# Designing a nanobody against an FtsZ domain, one variant at a time

Start with an aspartate. It sits on a helix at the edge of this site, carrying a negative charge right beside a greasy strand, so a binder here has to deal with charge and oil at once.

The target is the cell division protein FtsZ C-terminal domain-containing protein from Arcobacteraceae. FtsZ is best known for forming the ring at which bacteria divide.

Target sequence: MNENIIVDDADYKTILSKGGRVERFSGSFHNNDSEESVLKPIMNDLKYAKGLLVKFTLSNEDLSLGDIEKFMIKINEITNKDAAIIFGVYYEDLKAGTFKCDILISGLPEN

The binder is a nanobody, a single antibody domain that reaches its target with three loops, CDR1 to CDR3.

Starting binder: DVQLVESGGGLVNPGGSLRLSCAASGRTSSLGTMGWFRQAPGKEREFVVAINGLGIIDDAVSLEGRFTISRDNAKNTVYLQINSLRPEDTAVYYCASSFRVLINVPGDEGLYDYWGQGTLVTVSS

Computed backbone of the complex, before any changes:
């Protein structure tokens, strides 16, 4: 049985406490999509972020933590090395092989 | 529910070493974070070191690498190797776990879901 890795208001507070400009990213993907294609829209923001709250929502038919581990690893690789990062994982009745990714990015430099 | 049981504490001479264990049972997460905290007499509990399921280790800079964490996933157990023990390392050492994958933030006690009861380490003076 797959179990949620729940994030709550304390996690949001921790990440938002980094200050700076805040951005949000949301998308739906297939687990066979490359890490680069999934993260391309926010790659520059990740380099300068001070905090990330990353939520994965996986198809409960066929996906598990192992299927998204590559994305977690890639996010850590390209994100500012000092950034606080919290990952949460949820399961929903989604089309097989698909997941959603919702990312709150904080601590960005002002424009 | 998760239960955490620490062991390996005791009385040691200065300069000695100890290896603490924390065995986890119940509904554990393979990607979650496990950490060590300590509380010396009369002081607030402080972060020592943590490891998450991605293999990322975060440690308290003030402890200067004398504390090493490792994880045996087959046994659901984490270990804390403490080297070059000093009298100021005397404390109750607590194991804690979080379902979350935590990076650069695992010193925040509020992010941990379960705590062990602690094991006492005494370094003679």

Numbering runs sequentially along each chain. The aspartate is target D11, with D8 nearby and the strand A84, I85, I86 and F87 alongside. A second helix offers L65, E69 and M72.

Each variant below is compared with the incumbent, the best design so far. Structures and binding changes alike are computed predictions, and no measurement has confirmed them.

## R27→H / L111→S

Q: R27, in the binder's CDR1, has no steady target contact. L111, in CDR3, packs against target D11 and I86. Give me a call on R27→H / L111→S: keep, cut, or indifferent?

A: Cut; predicted binding worsens by a wide margin. H27 still finds no steady contact, and S111 loses the ones L111 had. Serine is small and polar, so it probably can't replace leucine's greasy contact with I86.

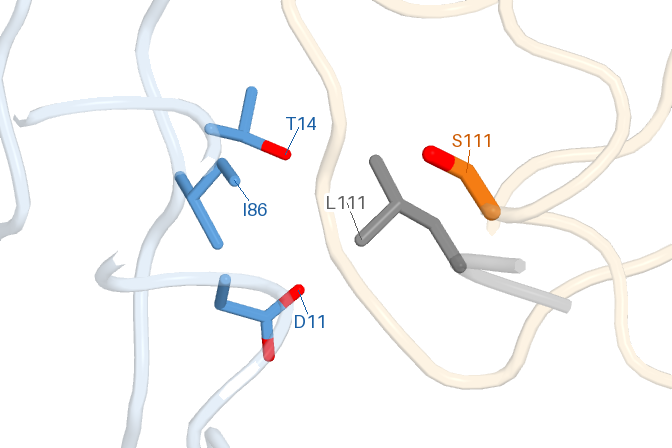
Close-up of L111→S near target D11, T14 and I86, with the old side chain gray, the new one orange and the target blue. Here and below, any dashes link polar atoms that lie close in one sampled model; the discussion ignores those that don't recur across predictions.

## R27→E / V105→A

Q: The starting design is still the incumbent. Its V105, in CDR3, packs on target A84, while R27 touches nothing steadily. If we swap in the R27→E / V105→A variant, does the binder hold onto the target any differently?

A: Yes, it is predicted to lose hold. A105 only grazes A84, and E27 makes no steady contact. Alanine's smaller side chain likely leaves less to pack with, though the charge reversal at 27 may matter too.

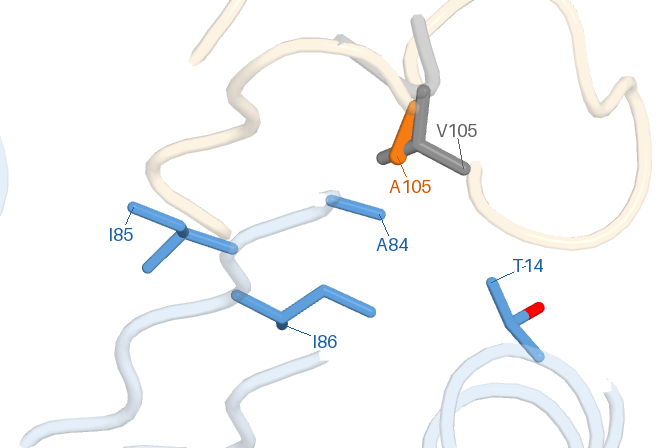
Close-up of V105→A beside target T14, A84, I85 and I86.

## L31→F / N104→I

Q: L31, in CDR1, packs on target L65 and M72. N104, in CDR3, uses its side chain to hydrogen-bond to the backbone of K81 and A83, and packs on D82 and A83. Is binding to the target preserved, improved, or reduced following L31→F / N104→I?

A: Reduced, and heavily, by prediction. The model gives no reliable placement for this variant, so its new contacts can't be read. One plausible cause is that isoleucine has no polar group to replace asparagine's hydrogen bonds.

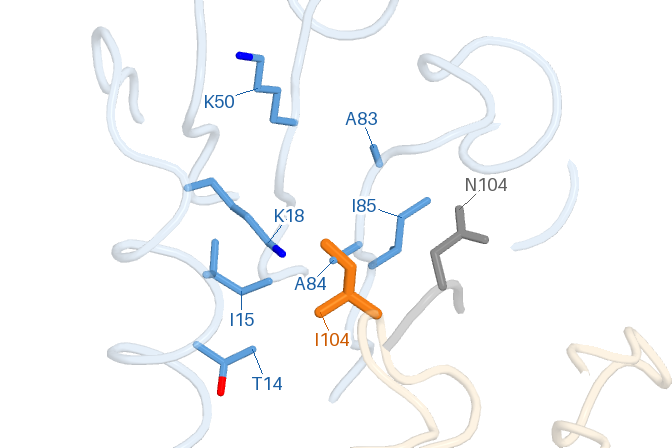
N104→I laid onto the earlier design's pose, near target K18, K50, A83 and A84.

## R27→K / R100→Q

Q: R100, in CDR3, packs on target I5, D11 and I86 and forms salt bridges with D8 and D11. R27 again starts without a steady contact. Say whether R27→K / R100→Q raises binding.

A: It doesn't; the prediction is that it lowers it. K27 gains packing on E3, and Q100 keeps I5 and I86 while hydrogen-bonding to D11 and to the backbone of I6. But glutamine is uncharged, so both salt bridges go, which may outweigh those gains. The binder's own D113 also ends up near D8, like charge facing like.

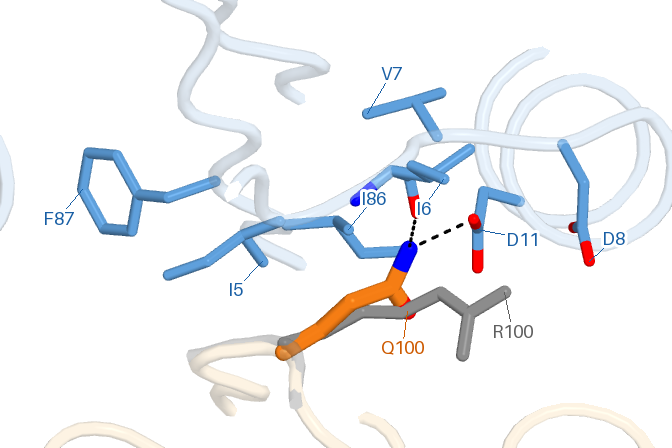
Close-up of R100→Q among target I5, I6, D8, D11 and I86.

## N104→T / L111→Q

Q: This variant changes two CDR3 residues of the starting design: N104, bonded to the backbone of target K81 and A83, and L111, packed on D11 and I86. Does N104→T / L111→Q favor binding or disfavor it?

A: Disfavors it, strongly, in the prediction. No dependable modelled interface comes with that verdict, so the contacts can't say why. Threonine is shorter than asparagine and may not reach the same partners.

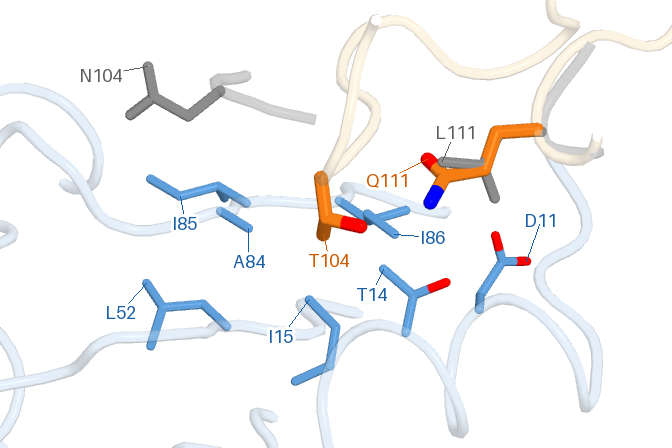
N104→T and L111→Q laid onto the earlier design's pose, near target D11, T14, A84 and I86.

## R27→T / L111→Q

Q: Here L111→Q comes with a different partner, at R27, which has no steady contact. L111 packs on target D11 and I86. Tell me plainly whether R27→T / L111→Q helps or harms the binder's binding.

A: Harms, and the predicted drop is large. Q111 now hydrogen-bonds to D11 and T14, while T27 touches nothing steadily. New polar contacts evidently don't rescue the variant, perhaps because the greasy packing on I86 is gone.

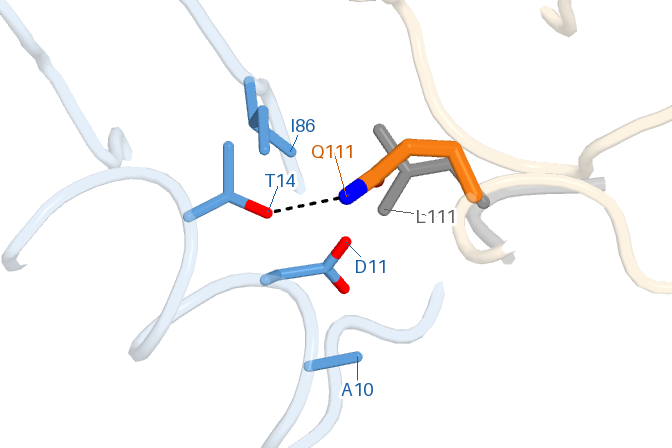
Close-up of L111→Q with target A10, D11, T14 and I86.

## R100→Q / N104→H

Q: R100 bridges target D8 and D11; N104 bonds to the backbone of K81 and A83. Give me a call on R100→Q / N104→H: keep, cut, or indifferent?

A: Cut; binding is predicted to worsen greatly. The model can't place this interface with confidence. Losing the positive charge next to two aspartates is a reasonable suspect, but the histidine can't be cleared.

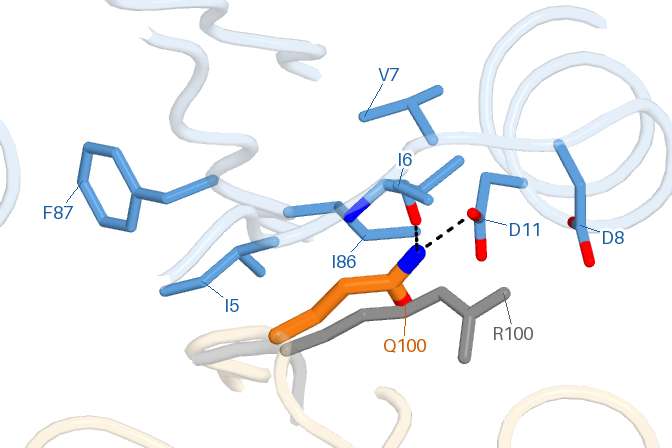
Close-up of R100→Q near target I5, D8, D11 and I86.

## I56→V / R100→K

Q: I56, in CDR2, just grazes target N76. R100 packs on I5, D11 and I86 and bridges D8 and D11. If we swap in the I56→V / R100→K variant, does the binder hold onto the target any differently?

A: Yes, it is predicted to hold on better, so both replacements carry forward into a new incumbent. K100 keeps the packing and the salt bridge with D11 but gives up the one with D8. V56 grazes N76 as before, and L31 now also packs on E69. Lysine preserves the positive charge; why the pair beats the original isn't obvious from the contacts.

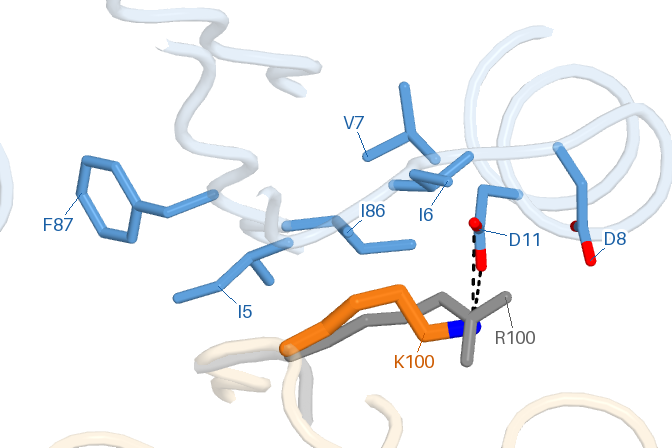
Close-up of R100→K among target I5, V7, D8, D11 and I86.

## S29→T / S30→D

Q: Both serines are in CDR1. S29 lightly touches target I5 and L65, and S30 lightly touches L65. Is binding to the target preserved, improved, or reduced following S29→T / S30→D?

A: Improved, according to the prediction, and both replacements join the incumbent. T29 keeps its light touches, while D30 has no steady contact. The gains are elsewhere: R27's side chain now hydrogen-bonds to the backbone of N4, and L111 packs on A10. The benefit may therefore be indirect, and the two replacements can't be separated.

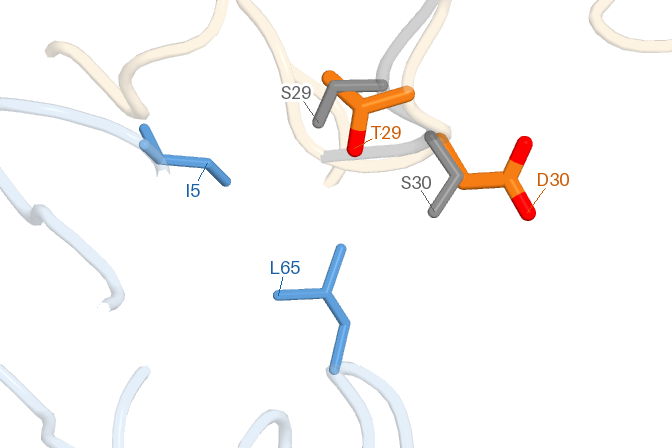
Close-up of S29→T and S30→D near target I5 and L65.

## F99→L / V105→D

Q: In the new incumbent, F99, in CDR3, packs on target I5, and V105 packs on T14, A84 and I86. Say whether F99→L / V105→D raises binding.

A: It doesn't; it is predicted to lower it sharply. The model settles on no trustworthy pose. An aspartate is charged, so it is probably a poor match for the greasy surface of A84 and I86.

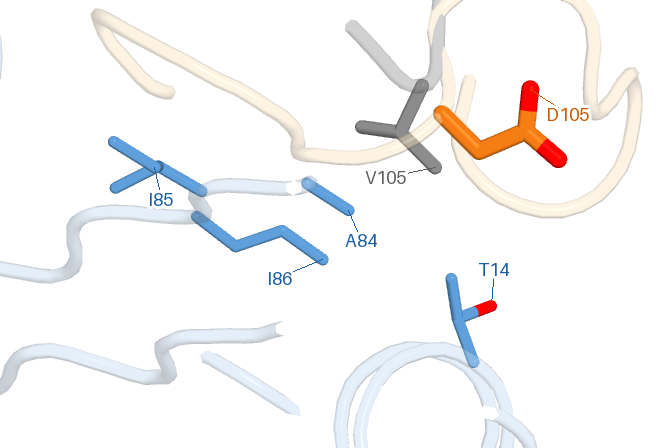
V105→D laid onto the earlier design's pose, near target T14, A84, I85 and I86.

## L31→F / L111→F

Q: L31 packs on target L65 and M72, and L111 on A10, D11 and I86. Does L31→F / L111→F favor binding or disfavor it?

A: Disfavors it, the model predicts. F31 sits well enough, on L65, E69 and M72. F111 packs on T14 and I86 but leaves A10 and D11. Further off, R27 loses its bond to N4, L54 its packing on E69 and K100 its packing on I86. The bulkier rings may be disturbing their neighbors.

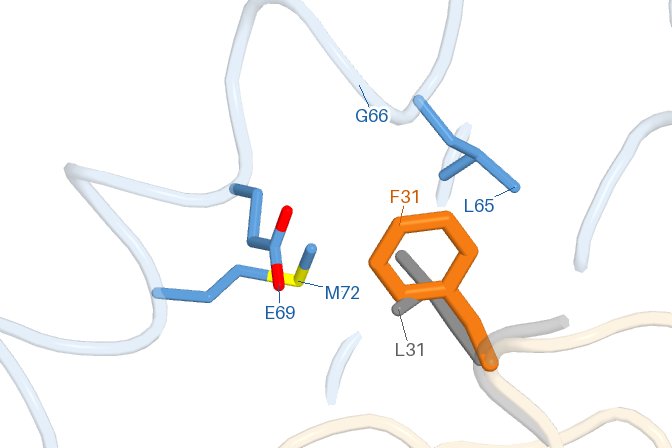
Close-up of L31→F against target L65, E69 and M72.

## V56→I / L102→Y

Q: V56 goes back to the starting residue, which also only grazed target N76. L102, in CDR3, packs on I86. Tell me plainly whether V56→I / L102→Y helps or harms the binder's binding.

A: Harms, with a large predicted loss. I56 still grazes N76. Y102 lightly touches N76, I85, I86 and F87 without packing firmly on any of them, and R27 loses its contacts with E3 and N4. Tyrosine is larger and more polar than leucine, so it may simply fit this spot badly.

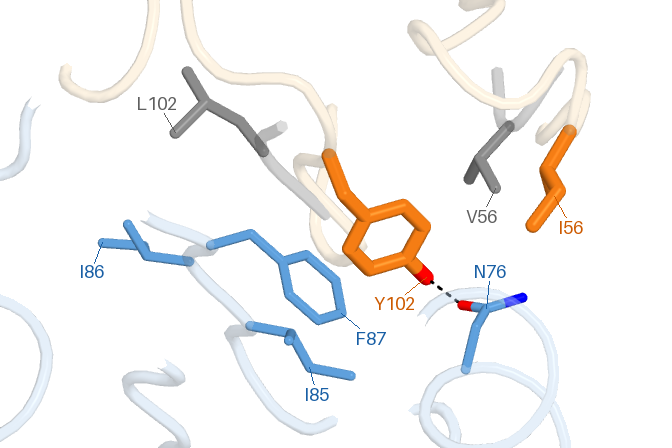
Close-up of L102→Y and V56→I near target N76, I85, I86 and F87.

## F99→I / L111→F

Q: F99 packs on target I5, and L111 on A10, D11 and I86. Give me a call on F99→I / L111→F: keep, cut, or indifferent?

A: Cut; binding is predicted to worsen. I99 still packs on I5, and F111 again moves to T14 and I86. K100 gains a hydrogen bond to the backbone of I6 but loses its packing on I5, and R27 loses E3 and N4. Staying greasy isn't enough here; size and shape probably count as well.

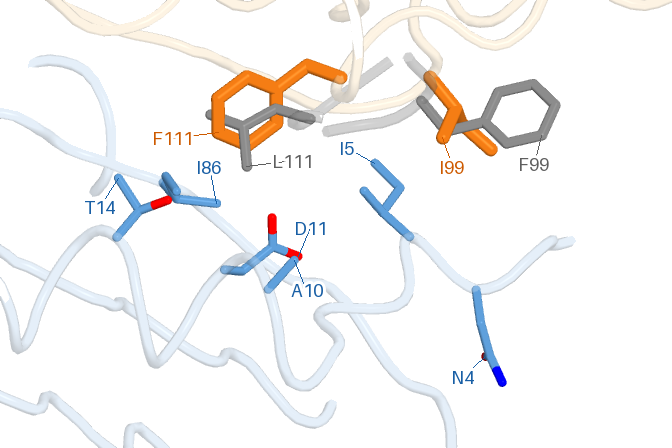
Close-up of L111→F and F99→I near target I5, A10, D11, T14 and I86.

## V56→T / N104→L

Q: V56 grazes target N76, while N104 bonds to the backbone of K81 and A83 and packs on D82 and A83. If we swap in the V56→T / N104→L variant, does the binder hold onto the target any differently?

A: Yes, it is predicted to lose much of its hold. The modelled interface is too uncertain to interpret. Leucine can't hydrogen-bond through its side chain, which would cost the binder N104's polar links.

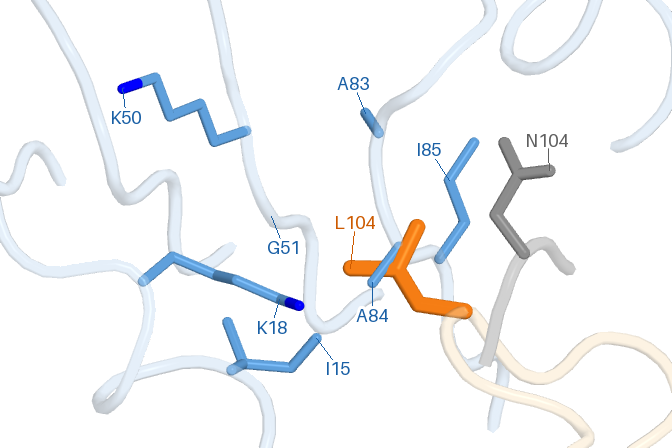
N104→L laid onto the earlier design's pose, near target K18, K50, A83 and A84.

## F99→Y / N104→G

Q: F99 packs on target I5, and N104 holds the backbone of K81 and A83. Is binding to the target preserved, improved, or reduced following F99→Y / N104→G?

A: Reduced, by a large predicted margin. Y99 only skims I5, and G104 only skims A83 and A84. Glycine has no side chain to make N104's hydrogen bonds, a likely part of the loss. R27, K100 and L111 also give up contacts with N4, I86 and A10 respectively.

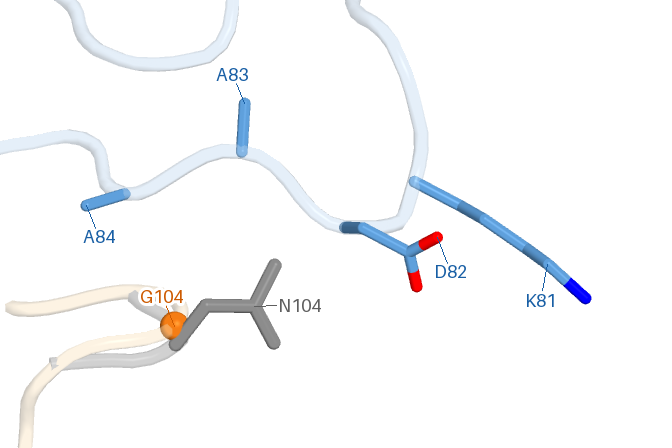
Close-up of N104→G beside target K81, D82, A83 and A84.

## L54→Y / L102→I

Q: L54, in CDR2, packs on target E69 and M72; L102 packs on I86. Say whether L54→Y / L102→I raises binding.

A: It doesn't; the model expects it to fall steeply. With no firm pose to inspect, the contacts don't explain the result. Tyrosine's extra bulk and hydroxyl are one possible problem.

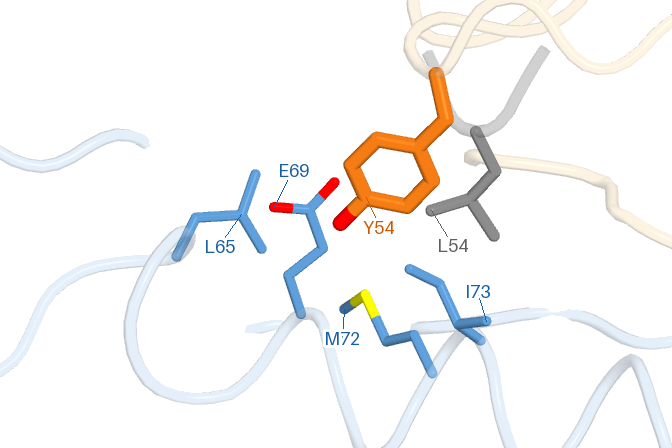
Close-up of L54→Y near target L65, E69, M72 and I73.

## K100→N / G110→E

Q: K100 packs on target I5, V7, D11 and I86 and has a salt bridge with D11. G110, also in CDR3, grazes A10. Does K100→N / G110→E favor binding or disfavor it?

A: Disfavors it, and strongly, by prediction. The new interface isn't modelled reliably. Asparagine is neutral, so the salt bridge with D11 can't survive, which is a probable contributor.

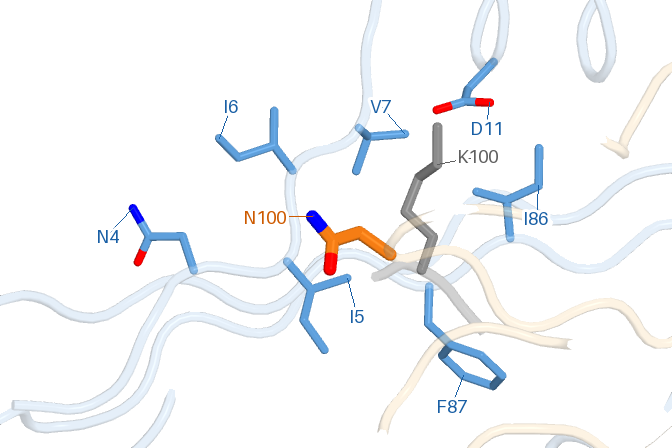
Close-up of K100→N among target I5, V7, D11 and I86.

## D108→N / G110→E

Q: D108, in CDR3, hydrogen-bonds to target T14, and G110 grazes A10. Tell me plainly whether D108→N / G110→E helps or harms the binder's binding.

A: Helps, the model predicts, and both replacements enter the incumbent. N108 keeps the hydrogen bond to T14, and E110 forms a salt bridge with K13. That new pairing of opposite charges is a natural explanation, though D108→N may contribute too.

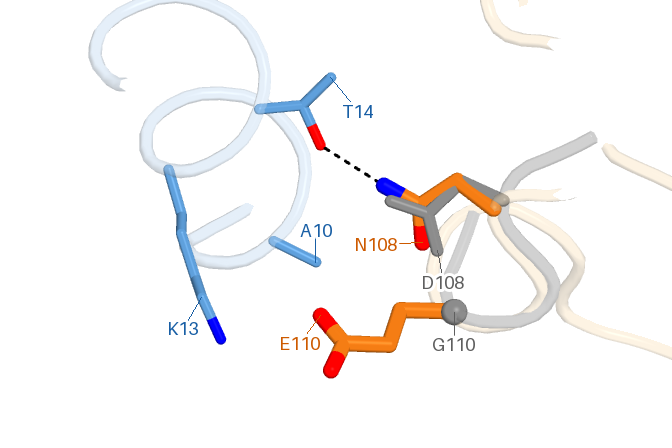
Close-up of D108→N and G110→E with target A10, K13 and T14.

## F99→A / N104→L

Q: F99 packs on target I5, and N104 bonds to the backbone of K81 and A83. Give me a call on F99→A / N104→L: keep, cut, or indifferent?

A: Cut; predicted binding worsens badly. Once more the pose is unreliable. Alanine offers far less surface to I5 than phenylalanine, and leucine can't make asparagine's hydrogen bonds, so either could be to blame.

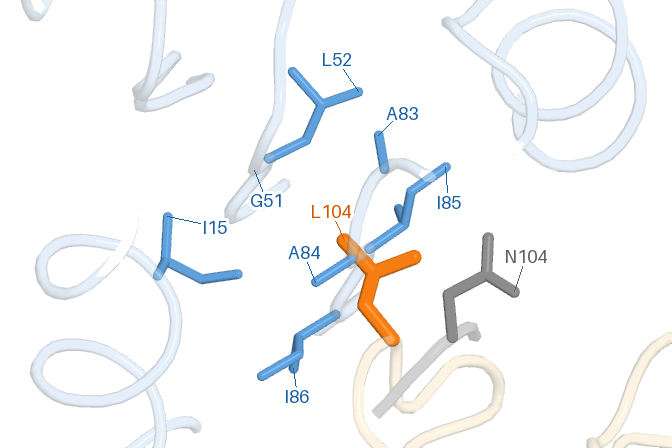
N104→L laid onto the earlier design's pose, near target I15, A83, A84 and I85.

## The best design

The overall best is the incumbent left by D108→N / G110→E. It differs from the start by S29→T, S30→D, I56→V, R100→K, D108→N and G110→E, and is predicted to bind far better than the start.

Final binder: DVQLVESGGGLVNPGGSLRLSCAASGRTTDLGTMGWFRQAPGKEREFVVAINGLGVIDDAVSLEGRFTISRDNAKNTVYLQINSLRPEDTAVYYCASSFKVLINVPGNEELYDYWGQGTLVTVSS

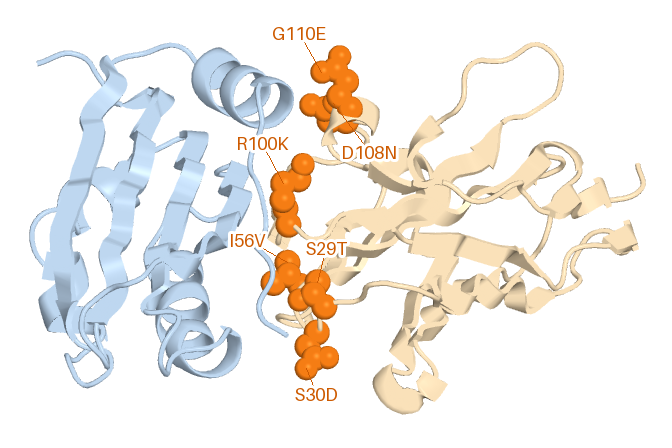
The whole final complex, with the target pale blue, the binder pale orange and the changed side chains as orange spheres.

## What this target wants from a binder

Every replacement was tried in a pair, so these lessons are what the predictions favor, not proven rules.

At 100, they favor a positive charge facing D11. Arginine and lysine both serve, while variants with neutral glutamine or asparagine there all lose.

At 104, they favor asparagine, whose side chain bonds to the backbone of K81 and A83. Isoleucine, threonine, histidine, leucine and glycine all appear in heavily losing variants.

At 111, leucine suits the patch around D11 and I86. Serine, glutamine and phenylalanine each feature only in losing pairs, so both polarity and extra bulk look risky. Nearby, keep valine at 105, leucine at 102 and phenylalanine at 99; no replacement tried at those positions came out ahead. Leucines 31 and 54 cover the second helix, and the aromatic replacements tried there also lost.

At the rim, charge can be added where it finds a partner: E110 meets K13, and R27 meets E3 in the final model. N108 keeps a hydrogen bond to T14. Avoid more negative charge near D8, where the binder's D113 already sits close.

Finally, V101 and I103 pair with F87 and I85 backbone to backbone. Neither was varied, but a loop that keeps that alignment seems a sensible foundation for everything else.